The surface covered by the starting binder combined exposed hydrophobic side chains with lysines and glutamates, and took in part of the target's C-terminal stretch. The target was a phage-associated repressor from Staphylococcaceae, and the binder a 79-residue minibinder that met it with two helices.

Target sequence: MFSRNLKYLRQKNGLEQIDLAHKLGRKSASSISEWEKGKYTPKMSTLNKLAEIFNVSIDELMNEDLENGTSSEPKTLAAHLEGQDYTQEELDKILEFAEMVRKSRDK

Starting binder: SNEETEEIKKIILSELDILDAILDVLNSILAVYELIKKSGKVSDKTSKKIEKTMTKIEKIKDDIGEVINPLWALYFALN

Backbone model:
């Protein structure tokens, strides 16, 4: 949802990708282009800056359809993962990572 | 418990920070290669080698993205 919301908010505010890059303290628009294509989502500190620039919450930016006003609210880990169209391989990686995180906490 | 969940979320954010930093480095390398190619000052052989290396870097970025996306999904599922 992030990639679609980012493009919507940027265009709604009359910003070119390079204009947004400059607001983020970046020299080029290449990362913004990749974010809008959905290649990957930036880290939390970048999401905070975007939320401030566009006057939205991170949850809205990531999980709500801001163009159409549709709410997305995951209720369980399984329901959230199913709503994101992950492949089986990606689901296996998520579960493996979650288990690794649990084990490192127990240490 | 809330404390355990918050600790897991903190670890996820730390991993996302590391992956983002790796992507920044890879994007910087790609930007340099793109400038070299566009300069017109490299041989066809060197240009083909640069393209092959850039393709490998793009595949690595795709693999990193496949890790980033589930981490965000897990982060918000824990909220």
């Amino acid at each position: 949802m992030f990639s679609r919301n980012l493009k919507y908010l940027r265009q709604k505010n009359g910003l070119e990708q390079i204009d947004l890059a400059h607001k983020l303290g970046r020299k080029s628009a290449s990362s913004i282009s990749e974010w809008e294509k959905g290649k990957y989502t930036p880290k939390m500190s970048t999401l905070n800056k975007l939320a401030e620039i566009f006057n939205v919450s991170i949850d809205e930016l990531m999980n709500e359809d801001l163009e159409n006003g549709t709410s997305s609210e995951p209720k369980t880990l399984a329901a959230h993962l199913e709503g994101q169209d992950y492949t089986q391989e990606e689901l296996d990686k998520i579960l493996e990572f979650a288990e690794m995180v649990r084990k490192s906490r127990d240490k | 418990s809330n404390e355990e969940t918050e600790e897991i979320k903190k670890i996820i954010l730390s991993e996302l920070d590391i992956l983002d930093a790796i992507l920044d480095v890879l994007n910087s390398i790609l930007a340099v290669y793109e400038l070299i190619k566009k300069s017109g000052k490299v041989s066809d052989k060197t240009s083909k080698k640069i393209e092959k290396t850039m393709t490998k870097i793009e595949k690595i970025k795709d693999d990193i993205g496949e890790v980033i996306n589930p981490l965000w999904a897990l982060y918000f599922a824990l909220n």

Nothing was measured: the structures were computed, and effects on binding were judged from those predicted interfaces. Each candidate carried one substitution and was compared with the current lead, initially the starting binder.

I11Y, placed in the starting binder, seemed unfavorable to predicted binding. Ile11, on helix 1, had rested against the target's Val101, whereas the tyrosine candidate could not be placed reliably. A large ring may have suited that small aliphatic contact poorly, but there was no trustworthy structure to confirm it.

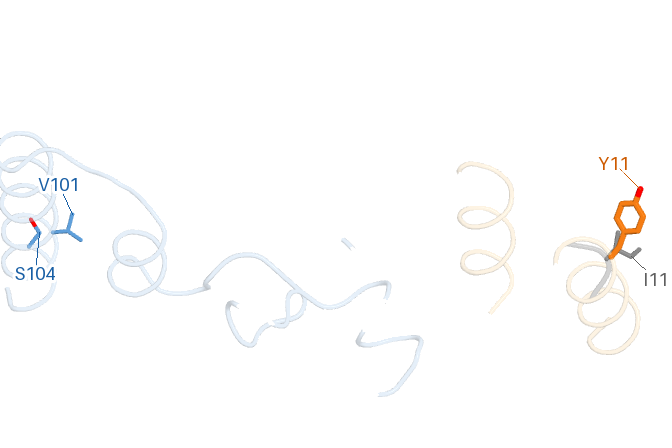
I11Y beside target Val101 and Ser104, with the old side chain in gray, the new one in orange and target residues in blue. Here and below, any dashes link polar atoms that lie close in one sampled model; a bond that most other predictions lack is treated as absent in the text.

With L16Y, the modelled binder appeared to hold the target less tightly. Leu16, also on helix 1, had only grazed the target's Lys43, yet replacing it left the binding arrangement uncertain. So light a contact did not explain the loss, although there may have been too little room for tyrosine.

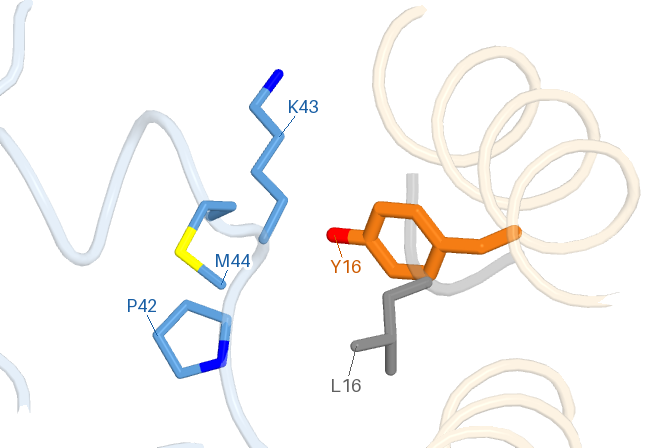
L16Y with target Pro42, Lys43 and Met44.

Candidate E4D showed essentially no change in predicted affinity. Glu4, near the start of helix 1, had no regular partner, while the shorter aspartate lay against the target's Arg105 and formed a salt bridge. Packing elsewhere was both gained and lost. Exposed ion pairs often barely repay the cost of shedding water, which may be why this one added nothing. The starting binder remained the current lead.

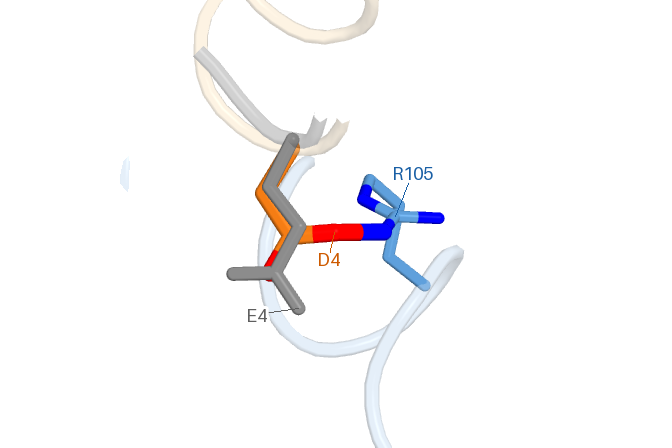
E4D with target Arg105.

Owing to L23I, the predicted complex strengthened, and this candidate became the current lead. Both side chains reached from helix 1 to the target's Tyr40. Elsewhere, the binder gave up contacts with target Arg105 and Ile94 and a backbone hydrogen bond to Tyr86. Isoleucine branches closer to the backbone and may have fitted this particular design better, but the contacts offered no clear reason for the gain.

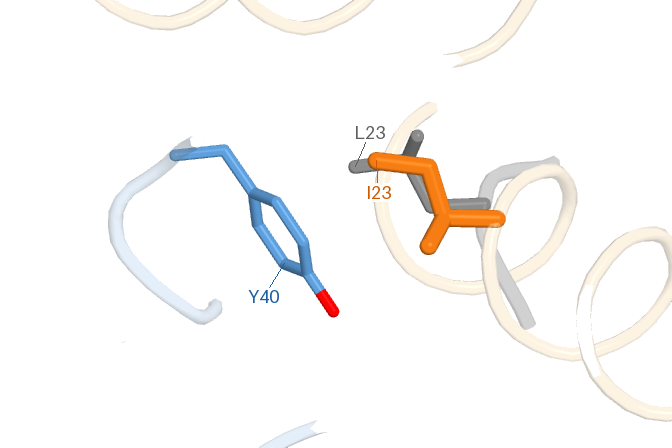
L23I with target Tyr40.

Predicted binding after A31D was much stronger. Ala31, on helix 1, had made no consistent contact, whereas aspartate hydrogen-bonded to the target's Ser28, in a loop, and Ser30, in the adjoining helix. A carboxylate is a good acceptor for serine hydroxyls and plausibly anchored this part of the binder. The binder also shifted on the target, so the benefit may have extended beyond those bonds. A31D was carried forward alongside L23I.

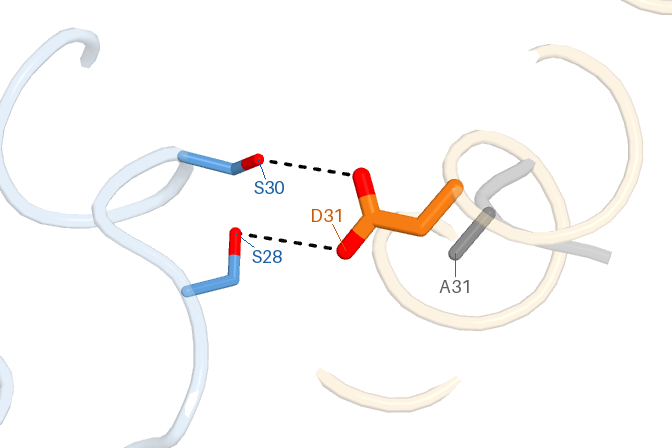
A31D with target Ser28 and Ser30.

For L13Q, the direction of predicted binding was sharply downward. Leu13, on helix 1, had packed against the target's Met44. Glutamine still reached that methionine, but the binder settled differently. A polar amide is probably a poor replacement for leucine against a greasy side chain, even when the two stay in contact.

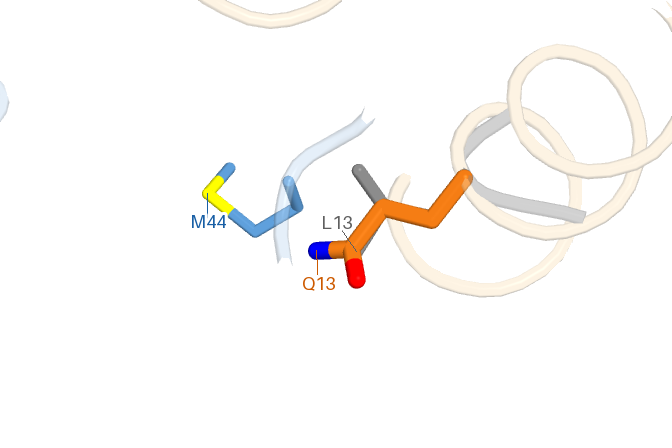
L13Q with target Met44, the old binder overlaid on the new pose.

L13G, introduced into the current lead, seemed highly unfavorable to computed binding. Glycine removed the side chain that had met the target's Met44, and no dependable complex emerged. Glycine can also loosen a helix, but together with the glutamine result, the simplest reading was that this position needed hydrophobic bulk.

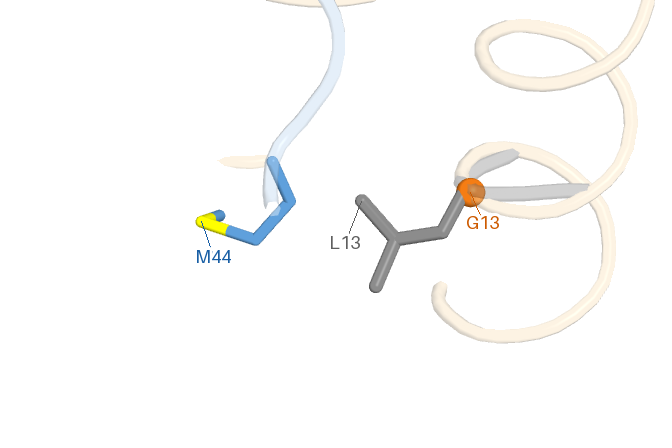
L13G with target Met44, the variant overlaid on the earlier design's pose.

With D20Y, the binder was predicted to bind far less tightly. Asp20, on helix 1, had lain against the target's Lys43 and hydrogen-bonded to its backbone. Tyrosine spread across target Thr41, Pro42 and Lys43, bonding to the backbone of the first two, and helix 2 gained contacts with target Lys39. However, binder Leu13, Asp24 and Asn27 lost their respective interactions with target Met44, Arg26 and Glu34. The ring apparently made its contacts at the expense of more useful ones.

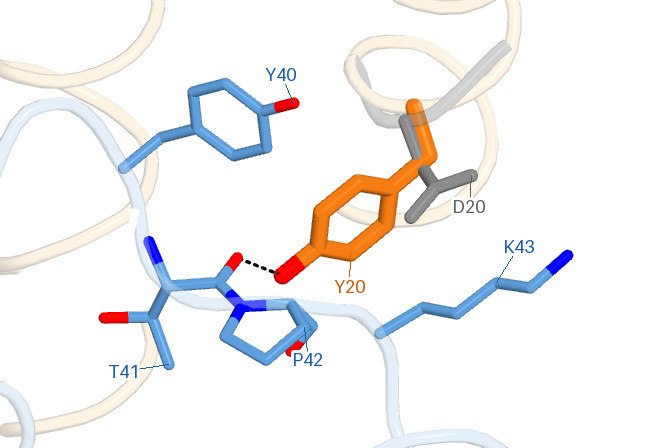
D20Y with target Tyr40, Thr41, Pro42 and Lys43, the old binder overlaid on the new pose.

Candidate D62S came out with a large loss in predicted affinity. Asp62, on helix 2, had formed a salt bridge with Lys39 in a target loop, and the short, neutral serine found no lasting partner. Losing that charge pair was the likely cause, which suggests that a salt bridge's worth depends heavily on its location.

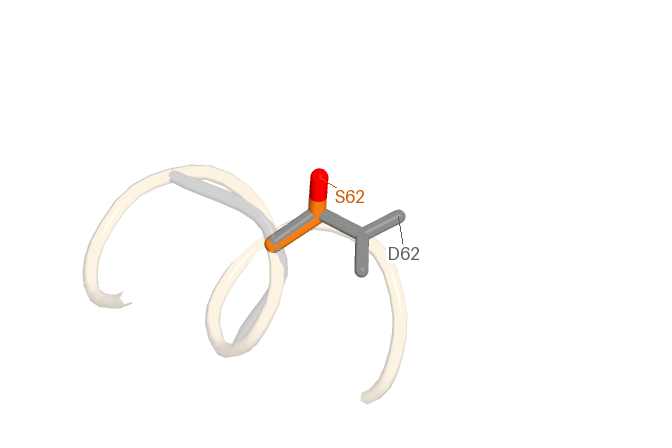
D62S, with the old binder overlaid on the new pose and no target residue near enough to draw.

As a result of L16E, the modelled complex weakened greatly. The binder's Leu16 had just brushed the target's Lys43, and although glutamate could in principle pair with lysine, the candidate had no convincing placement. Since tyrosine had also done poorly here, leucine may have been supporting the binder's own packing at the edge of the interface.

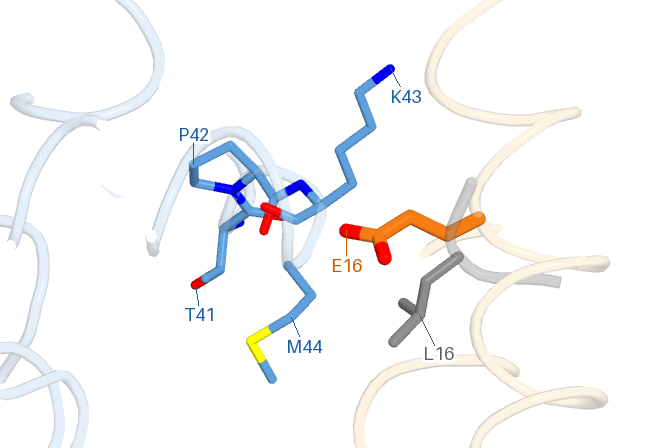
L16E with target Thr41, Pro42, Lys43 and Met44, the variant overlaid on the earlier design's pose.

Binding after W72K was predicted to be far weaker. Trp72, on helix 2, had covered the target's Thr41, Lys43, Met44 and Leu47 while hydrogen-bonding to the Thr41 backbone. With lysine, the complex could not be modelled with confidence. A flexible, charged chain presumably could not replace the indole's broad surface and fixed hydrogen-bond donor, especially next to a target lysine.

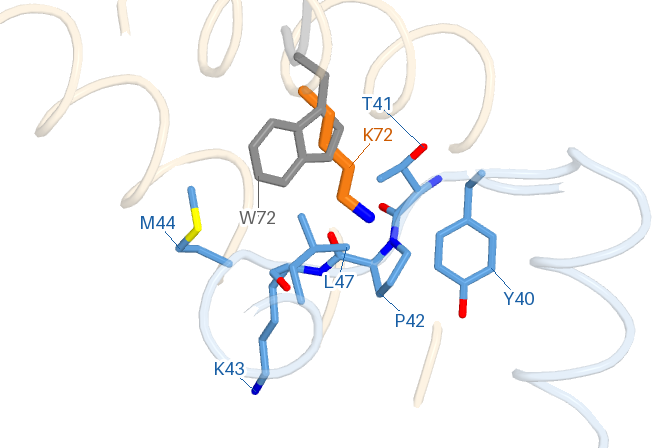
W72K with target Tyr40 through Met44 and Leu47, the variant overlaid on the earlier design's pose.

For N27L, predicted binding moved upward. Asn27, on helix 1, had hydrogen-bonded to the target's Glu34. Leucine instead lay along the target helix against Ser30, Ser31 and Glu34. Binder Lys61 also gained packing against Glu34, though binder Asp62 now sat near that like charge. Polar residues have carbon surfaces too, and covering them seemed to outweigh the lost bond. N27L joined the current lead.

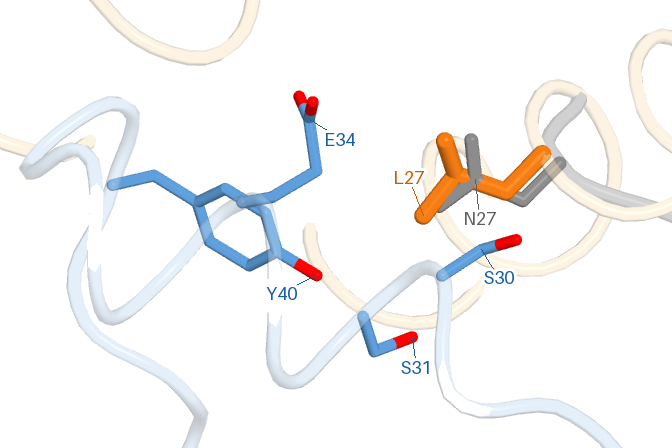
N27L with target Ser30, Ser31, Glu34 and Tyr40.

I23L, which restored the original leucine, seemed inconsequential for predicted binding. Either isomer rested against the target's Tyr40. Isoleucine's earlier advantage may therefore have depended on its surroundings, which had since acquired Asp31 and Leu27 on the binder. The current lead kept Ile23.

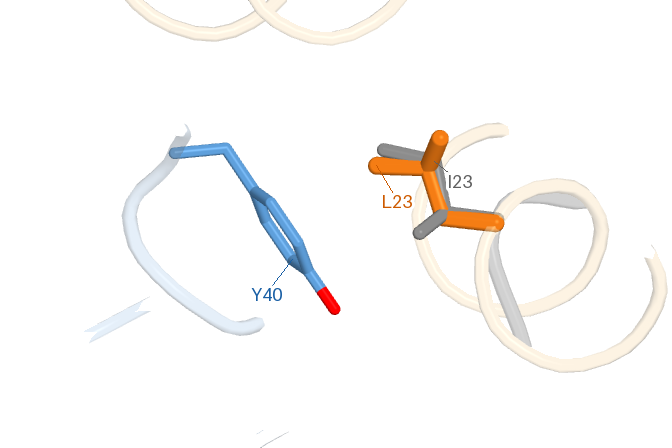
I23L with target Tyr40.

With I68N, the modelled binder appeared to hold on about as tightly. Ile68, on helix 2, had contacted the target's Tyr40. Asparagine preserved that contact and added a hydrogen bond to the backbone of target Thr41, while binder Asn69 and Trp72 gained bonds to the backbone of target Gly38 and Pro42. The cost of burying polar groups may have cancelled the benefit, and the substitution was not kept.

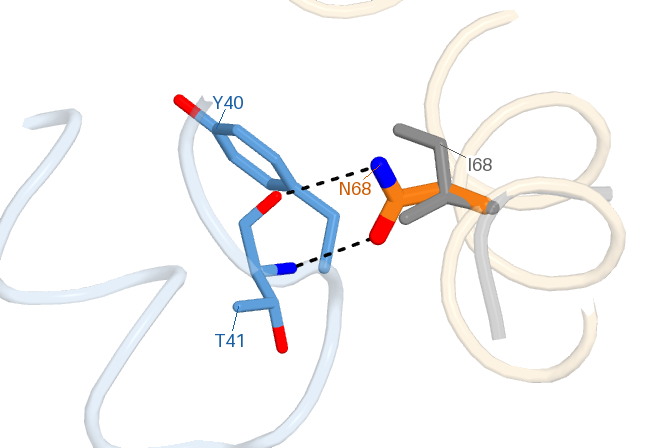
I68N with target Tyr40 and Thr41, the old binder overlaid on the new pose.

Candidate L16E, this time in the lead containing Leu27, again gave a large loss in computed affinity. Leucine's glancing contact with target Lys43 disappeared, glutamate found no steady partner, and the binder moved. The nearby lysine evidently offered no compensation for putting a charge at this position.

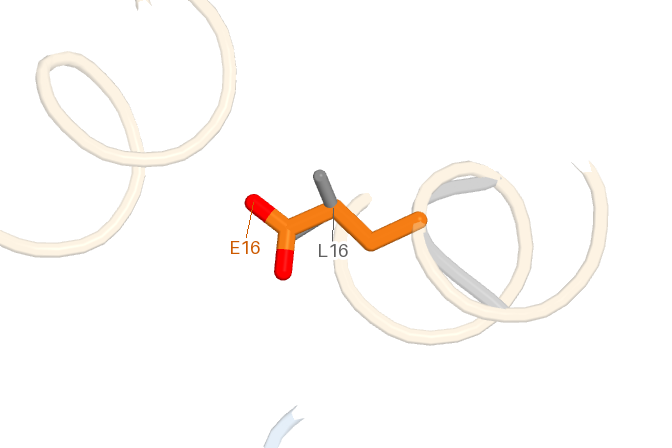
L16E, with the old binder overlaid on the new pose and no target residue within drawing range.

Following F76W, the predicted complex stayed about as strong as before. Phe76, near the end of helix 2, had packed against the target's Met62, while tryptophan only skimmed target Met44, Ile58 and Met62. The larger ring seemed to trade a close contact for looser ones, and Phe76 was retained.

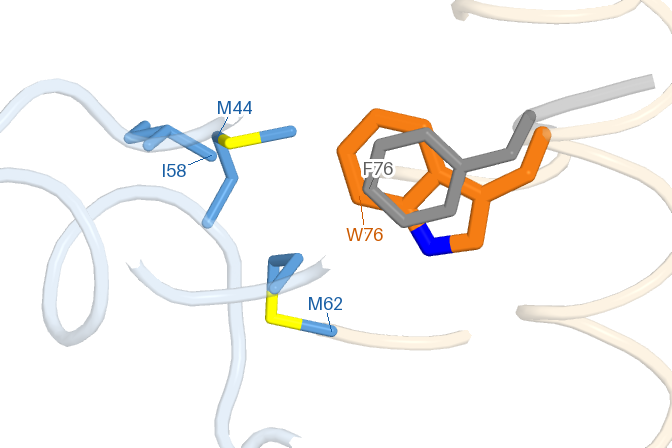
F76W with target Met44, Ile58 and Met62.

Predicted binding after D31S was weaker. The binder's Asp31 had hydrogen-bonded to target Ser28 and Ser30, and serine held neither consistently. Like the original alanine, it probably lacked the reach and accepting strength of a carboxylate, so Asp31 stayed.

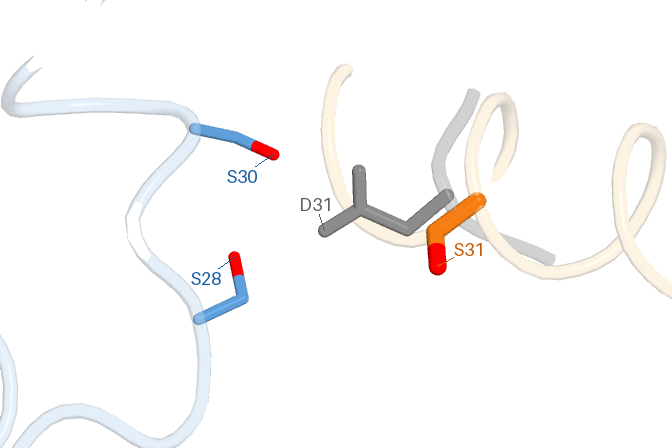
D31S with target Ser28 and Ser30.

The best design overall carried L23I, N27L and A31D. It was predicted to bind far better than the starting binder, with a confidently modelled interface.

Final binder: SNEETEEIKKIILSELDILDAIIDVLLSILDVYELIKKSGKVSDKTSKKIEKTMTKIEKIKDDIGEVINPLWALYFALN

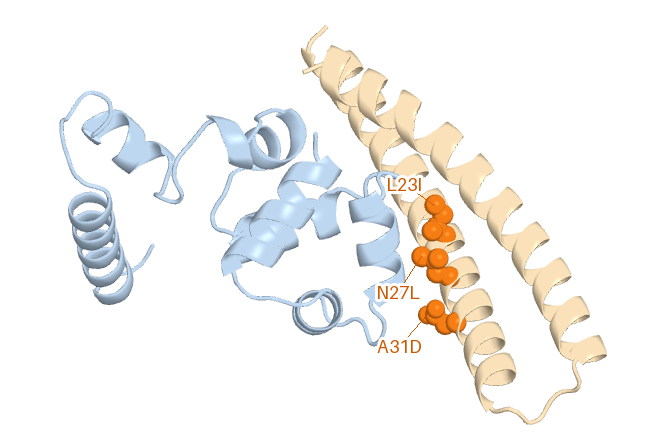
The whole final complex, with the target in pale blue, the binder in pale orange and side chains that differ from the start as orange spheres.

The predictions favored a binder covering the target from Arg26 to Leu47, plus Met62, and the final interface did without the initial C-terminal contacts. On helix 1, they favored hydrophobic Leu13 against target Met44, isoleucine or leucine at position 23 against Tyr40, and Leu27 across Ser30, Ser31 and Glu34. Short acidic side chains supplied the polar contacts: binder Asp20 at the target's Lys43 backbone, Asp31 at Ser28 and Ser30, and Asp24, which was never varied, at Arg26 and Ser31.

On helix 2, the preferences were for acidic Asp62 opposite target Lys39 and the broad ring of Trp72 over Thr41, Lys43, Met44 and Leu47. Binder Lys61 and Tyr75 met target Glu34 and Met44, respectively, but went untested, while position 68 tolerated asparagine and position 76 tryptophan. The predictions argued against glutamine or glycine at binder position 13, tyrosine or glutamate in place of Leu16, a bulky ring at 20 (or at 11 in the starting design), serine at 31 or 62, and lysine in place of Trp72.